# Designing a nanobody against an archaeal mannose-6-phosphate isomerase

Target sequence: MKTNAQNAGNGPKAKRARHSKKHPEPKTDVRPWGKFEEYATNRKVTVKIITVKKGGVLSLQSHKNREEHWVCLDNGLTAIIGNRKIPLRKGQLVIVPKGAKHRMIAKREARFLEISLGHFDENDIVRYEDRYGRAK

Starting nanobody, numbered sequentially along the chain: QVQLQESGGGLVQAGGSLRLSCAASGSISSMIFLGWYRQAPGKLRELVAAIIIGDKIIYADSVKGRFTISRDNAKNTVYLQMNSLKAEDTAVYYCNAMDVENDRLQHYWGQGTQVTVSS

In silico complex, binder last:
Amino acid sequence: MKTNAQNAGNGPKAKRARHSKKHPEPKTDVRPWGKFEEYATNRKVTVKIITVKKGGVLSLQSHKNREEHWVCLDNGLTAIIGNRKIPLRKGQLVIVPKGAKHRMIAKREARFLEISLGHFDENDIVRYEDRYGRAK
Amino acid sequence: QVQLQESGGGLVQAGGSLRLSCAASGSISSMIFLGWYRQAPGKLRELVAAIIIGDKIIYADSVKGRFTISRDNAKNTVYLQMNSLKAEDTAVYYCNAMDVENDRLQHYWGQGTQVTVSS
Repeated sequence: MKTNAQNAGNGPKAKRARHSKKHPEPKTDVRPWGKFEEYATNRKVTVKIITVKKGGVLSLQSHKNREEHWVCLDNGLTAIIGNRKIPLRKGQLVIVPKGAKHRMIAKREARFLEISLGHFDENDIVRYEDRYGRAK
Repeated sequence: QVQLQESGGGLVQAGGSLRLSCAASGSISSMIFLGWYRQAPGKLRELVAAIIIGDKIIYADSVKGRFTISRDNAKNTVYLQMNSLKAEDTAVYYCNAMDVENDRLQHYWGQGTQVTVSS
């Protein structure tokens, strides 16, 4: 298939992004509590849509090198951030500061948008509780 | 800094249609989130529709099949086509955008446009 590369801007990775409508399929990762679809990953920003099954409970965790902004996309989610328990309404934004303990709990199958700011590093994650025990 | 301005609201009969526009003062092509919220009198603001980076589109259950969100990056404009309007759709509609600038998440909101659906 031909592309319109001759109209691309500067630089290999940036030239198609200015006006390109290419939409790579998100990377999907299935977990016992549901799944997440990763739409952007780089050293500074990671964007995921996370689907949590009815009754699903994500690991209680923290990380020092990134903050997260969560937008509730479906009713039924409750955010645990530090000592606060926050039932979320559709469209509600909450912020998970660097170092804060956090988890998401779903009363029904529900999605949220996670925008992570900062470097993603598996070694930066401290997991305090994992209901499923078999997570990698 | 991006400014957002909604237009296209007004009074419409139930069953009718309206198209809302949200003009941005800067580029919208790389925005992480482009969305429409609404707030009816006495109610909390709620998400209606959004375009998320990677062109994922999300709708509130109450508007699926009736409303269509779209954008025109060349005109820096987000649209909400609203068909089969119901009295329950009466609200102020707000345009919202989110982008990352200088490693911080920036939130932009319009002033809102009134939509009134009469039966």

All structures and outcomes here are computed predictions, and none rests on a binding measurement.

## K56→L

What happens when the nanobody's K56, in CDR2, becomes leucine? Predicted affinity rises sharply. The lysine lies against target Y39 and I49, with its positive charge close to target R111. In a shifted pose, leucine keeps I49 and rests against R111 itself, while nanobody I32 gains contact with target L113. Relief of charge repulsion is a likely reason for the gain. This mutant becomes the template, the design on which further changes are made.

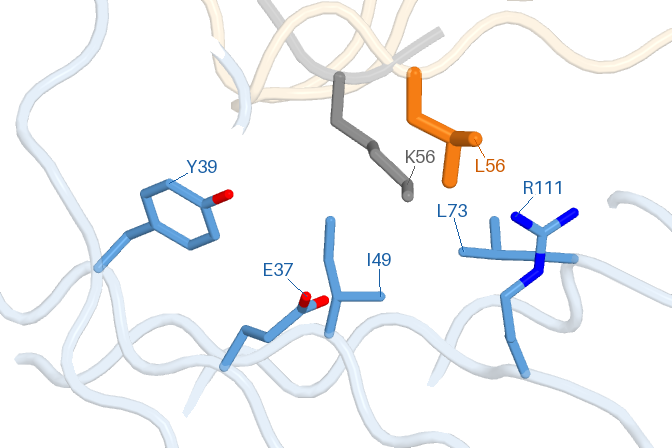
K56→L near target Y39, I49 and R111, with the old side chain gray, the new one orange and target residues blue. Only one of the repeated predictions is pictured each time, with dashes for its possible hydrogen bonds; only those that persist from model to model count as bonds in the text.

## I52→V

How does a smaller side chain fare at CDR2 position 52? I52→V is expected to reduce affinity. Isoleucine reaches a hydrophobic patch of target I49, L73 and L113, whereas valine meets only target V47. The nanobody shifts and picks up some contacts elsewhere, but its framework Y37 loses a hydrogen bond to the backbone of target G91. The template keeps isoleucine.

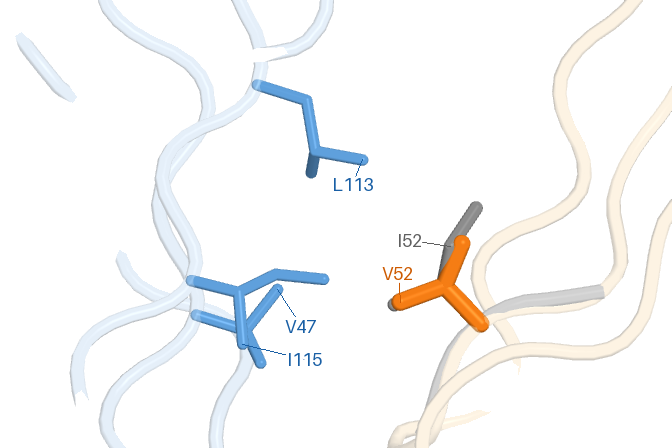
I52→V with target V47, L113 and I115, the old binder laid onto the new pose.

## I52→L

Can leucine, an isomer of isoleucine, take its place? The I52→L mutant is predicted to bind more weakly and is set aside. The pose moves, and of the three target partners only L73 remains. Since size and hydrophobicity are similar, the position of the side chain's branch probably matters.

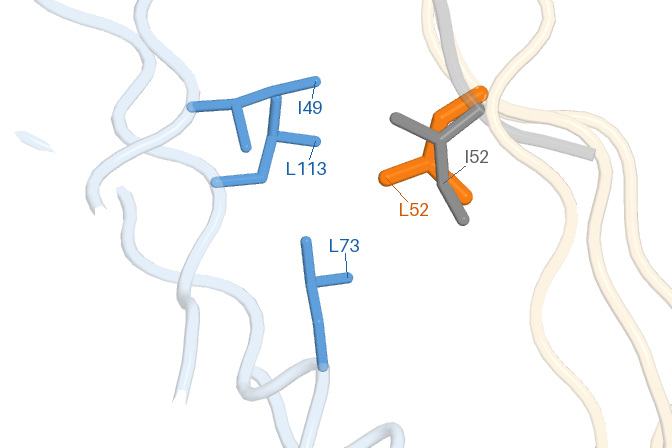
I52→L beside target I49, L73 and L113.

## V100→I and H107→Y

What do V100→I and H107→Y do together in CDR3? The pair is expected to enhance affinity. Position 100 touches target V45 with either side chain. H107 only grazes target L93, but tyrosine lies against both L93 and H69 and forms a hydrogen bond with H69. Nanobody L105 also gains target L117, while I32 loses target L113. The tyrosine offers the more visible explanation, though neither change is tested alone. Both enter the template.

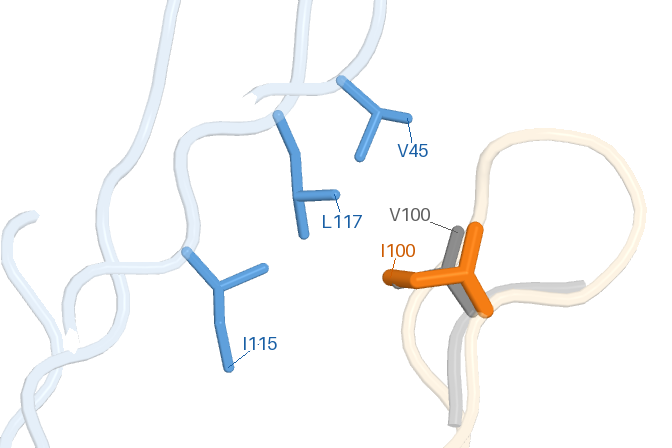
V100→I near target V45, I115 and L117.

## S29→E

Does a negative charge at CDR1 position 29 make a difference? With S29→E, predicted affinity stays about level. Serine has no steady partner, and glutamate merely brushes target K22 and H23 as the pose shifts. Such glancing contact with a loop probably counts for little, and the template is unchanged.

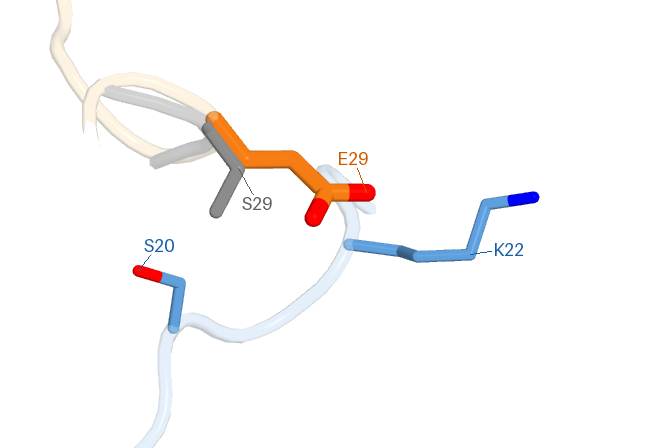
S29→E near target S20 and K22, the old binder laid onto the new pose.

## L105→V

What follows from shortening CDR3 residue L105 to valine? The mutant is about as likely to bind as the template, by the model. Valine reaches the same target residues, H69, I115 and L117, so either hydrophobic side chain appears to serve. Leucine stays.

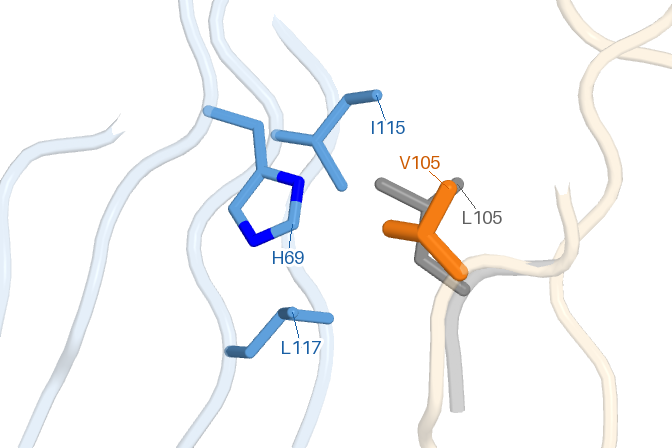
L105→V among target H69, I115 and L117.

## I52→K

How does position 52 respond to lysine? Predicted affinity falls steeply with I52→K. Isoleucine sits against target L73 and L113, but the mutant cannot be placed reliably on the target, so its contacts are unknown. Putting a charge into a hydrophobic patch is plausibly costly. The change is dropped.

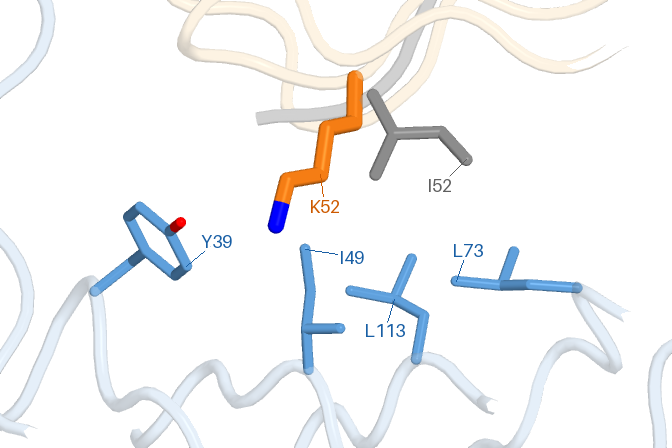
I52→K near target I49, L73 and L113, the mutant laid onto the earlier design's pose.

## I32→W

What does tryptophan do at CDR1 position 32? I32→W is expected to reduce affinity greatly. Isoleucine touches target I115, while tryptophan meets target H23, A40 and V47 in a shifted pose. The large ring may not fit the original site, and its extra partners do not compensate. The template keeps I32.

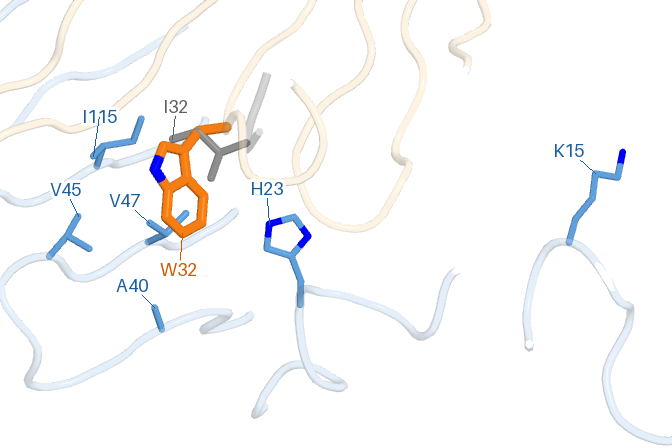
I32→W with target H23, A40, V47 and I115.

## L56→K and Y107→H

What if positions 56 and 107 both return to their starting residues? The L56→K, Y107→H mutant is far less likely to bind, by the model. The pose shifts, and lysine trades leucine's contact with target R111 for target Y39 and I49, including a hydrogen bond to Y39. Histidine keeps target L93 but loses H69 and that hydrogen bond. The result agrees with the earlier gains, although the loss cannot be divided between the two changes. L56 and Y107 stay.

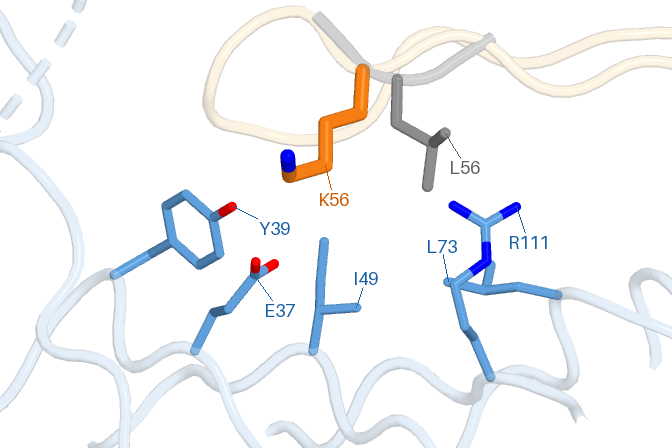
L56→K near target Y39, I49 and R111.

## D55→Y

How does tyrosine compare with aspartate at CDR2 position 55? D55→Y is predicted to bind much more weakly. Aspartate touches target H23 and forms a hydrogen bond with it. Y55 bonds to H23 through its own backbone, touches target P24 and bonds to the backbone of target Y39. However, the nanobody shifts, so that its I32 leaves target I115 and its Y37 leaves target G91. Those losses probably outweigh the new contacts, and the change is not kept.

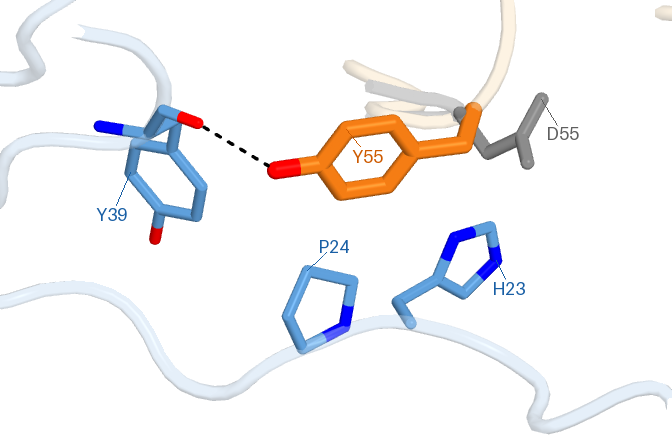
D55→Y with target H23, P24 and Y39, the old binder laid onto the new pose.

## I53→V

What is the effect of trimming CDR2 residue I53 to valine? Predicted affinity hardly moves. Isoleucine touches target Y39, and in a shifted pose valine touches target H23 and I49 as well. More partners evidently need not mean a better design. The template retains I53.

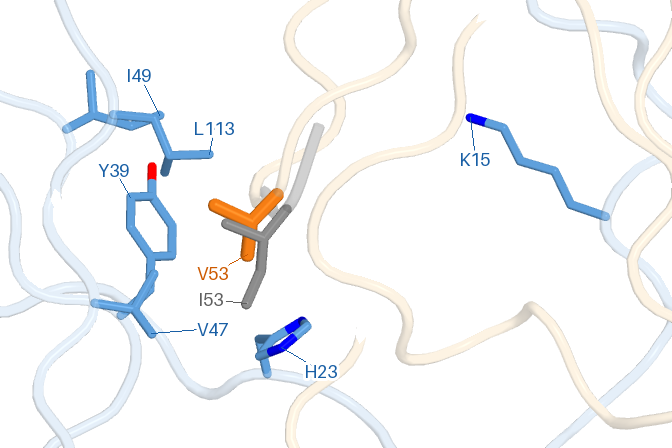
I53→V among target H23, Y39 and I49.

## I52→V with I100 and Y107 present

How does I52→V fare on the template that carries the two CDR3 changes? This time predicted affinity rises. Valine holds the same target L73 and L113 as isoleucine, and nanobody I58 loses contact with target K90, so the contacts do not explain the gain. They do differ from the earlier attempt, where valine left this patch. Perhaps the altered CDR3 steadies the pose enough for the smaller residue to stay seated. V52 joins the template.

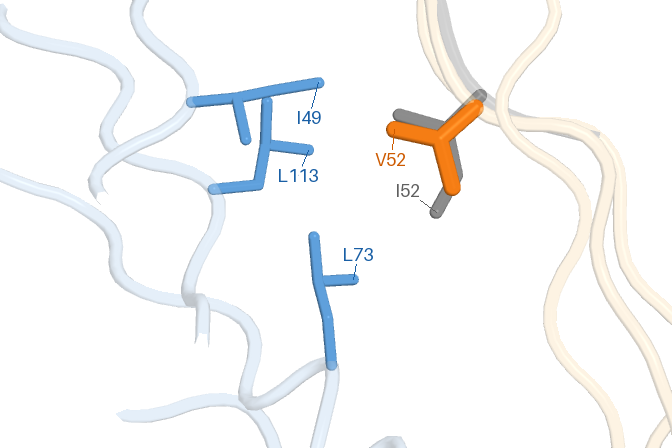
I52→V beside target I49, L73 and L113.

## S29→T and L56→N

What comes of combining S29→T with L56→N? The mutant is predicted to bind about as tightly as the template. Threonine touches target K22, where serine has no steady contact. Asparagine keeps leucine's contact with target I49 but loses R111. Avoiding positive charge at 56 may therefore matter more than hydrophobicity, though the two changes could offset each other. Neither is carried forward.

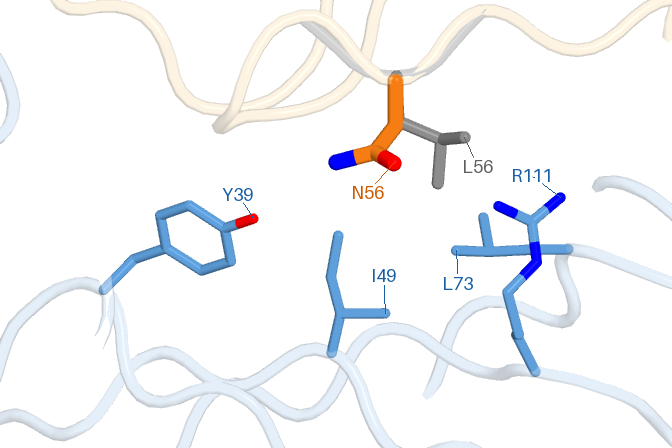
L56→N near target Y39, I49 and R111.

## D55→L

How does leucine behave at position 55? D55→L is expected to reduce affinity. In this template aspartate only skims target K21, while leucine rests against target H23. The contacts give no clear reason for the loss, but a small acidic residue may suit this lysine-rich loop better than leucine or tyrosine. D55 stays.

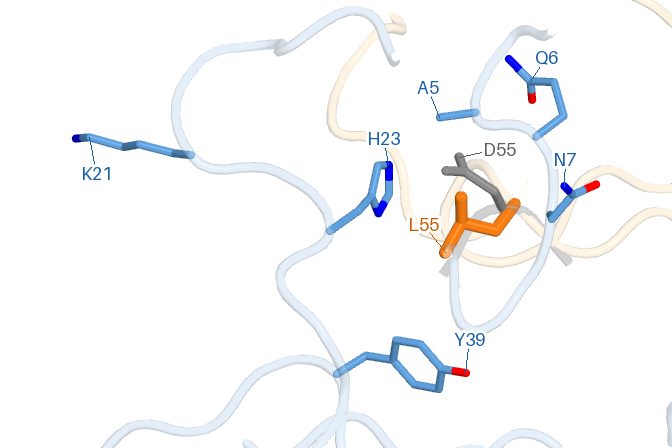
D55→L near target K21, H23 and Y39.

## I58→R

What does arginine bring to CDR2 position 58? The I58→R mutant is less likely to bind, by the model. Both side chains touch target L73, and arginine adds a salt bridge to target D74. It also brings positive charge close to target R111, as K56 does in the starting design, and that repulsion may outweigh the bridge. The template keeps I58.

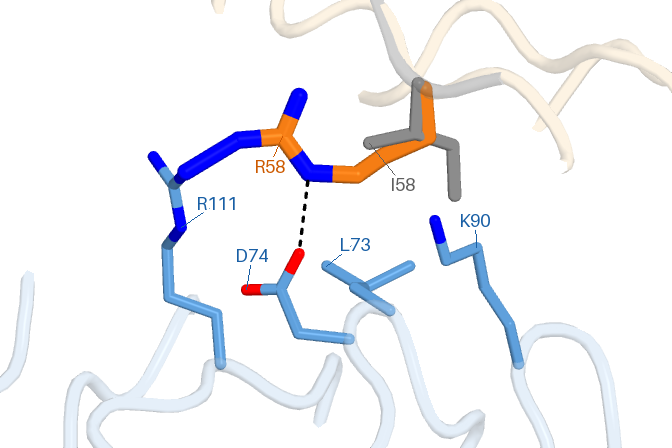
I58→R with target L73, D74 and R111.

## The best design

The best design carries I52→V, K56→L, V100→I and H107→Y. It is predicted to bind far more tightly than the starting nanobody, and its interface is modelled with confidence.

Final sequence: QVQLQESGGGLVQAGGSLRLSCAASGSISSMIFLGWYRQAPGKLRELVAAIVIGDLIIYADSVKGRFTISRDNAKNTVYLQMNSLKAEDTAVYYCNAMDIENDRLQYYWGQGTQVTVSS

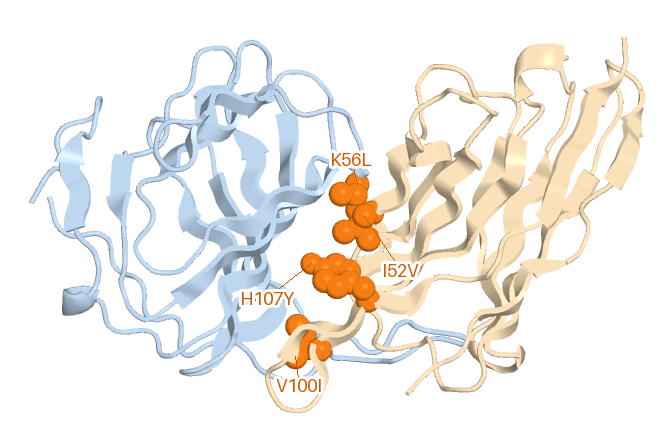
The final complex, with the target pale blue, the binder pale orange and side chains that differ from the start as orange spheres.

## What this target wants

The predictions favor compact hydrophobic side chains against the target's strands. Nanobody I32 covers target I115, and I53 or valine lies against target Y39 and I49. Position 52 needs a beta-branched residue facing target L73 and L113, with the choice of valine or isoleucine depending on the rest of the binder. Near target R111, uncharged residues are favored at nanobody positions 56 and 58, with leucine and isoleucine in the best design.

In CDR3, the favored combination places I100 on target V45 and Y107 on target H69 and L93. Either leucine or valine at 105 covers target H69, I115 and L117. Polar contacts complete the modelled interface: nanobody Y37 bonds to the backbone of target G91, while nanobody D61 and D103 form salt bridges with target K90 and K44, respectively. These three positions are not varied, so their importance is untested.

The predictions argue against positive charge at nanobody positions 52, 56 and 58, leucine at 52, tryptophan at 32, and replacing D55 with leucine or tyrosine. They also give little reward for extra contacts that come at the cost of established ones.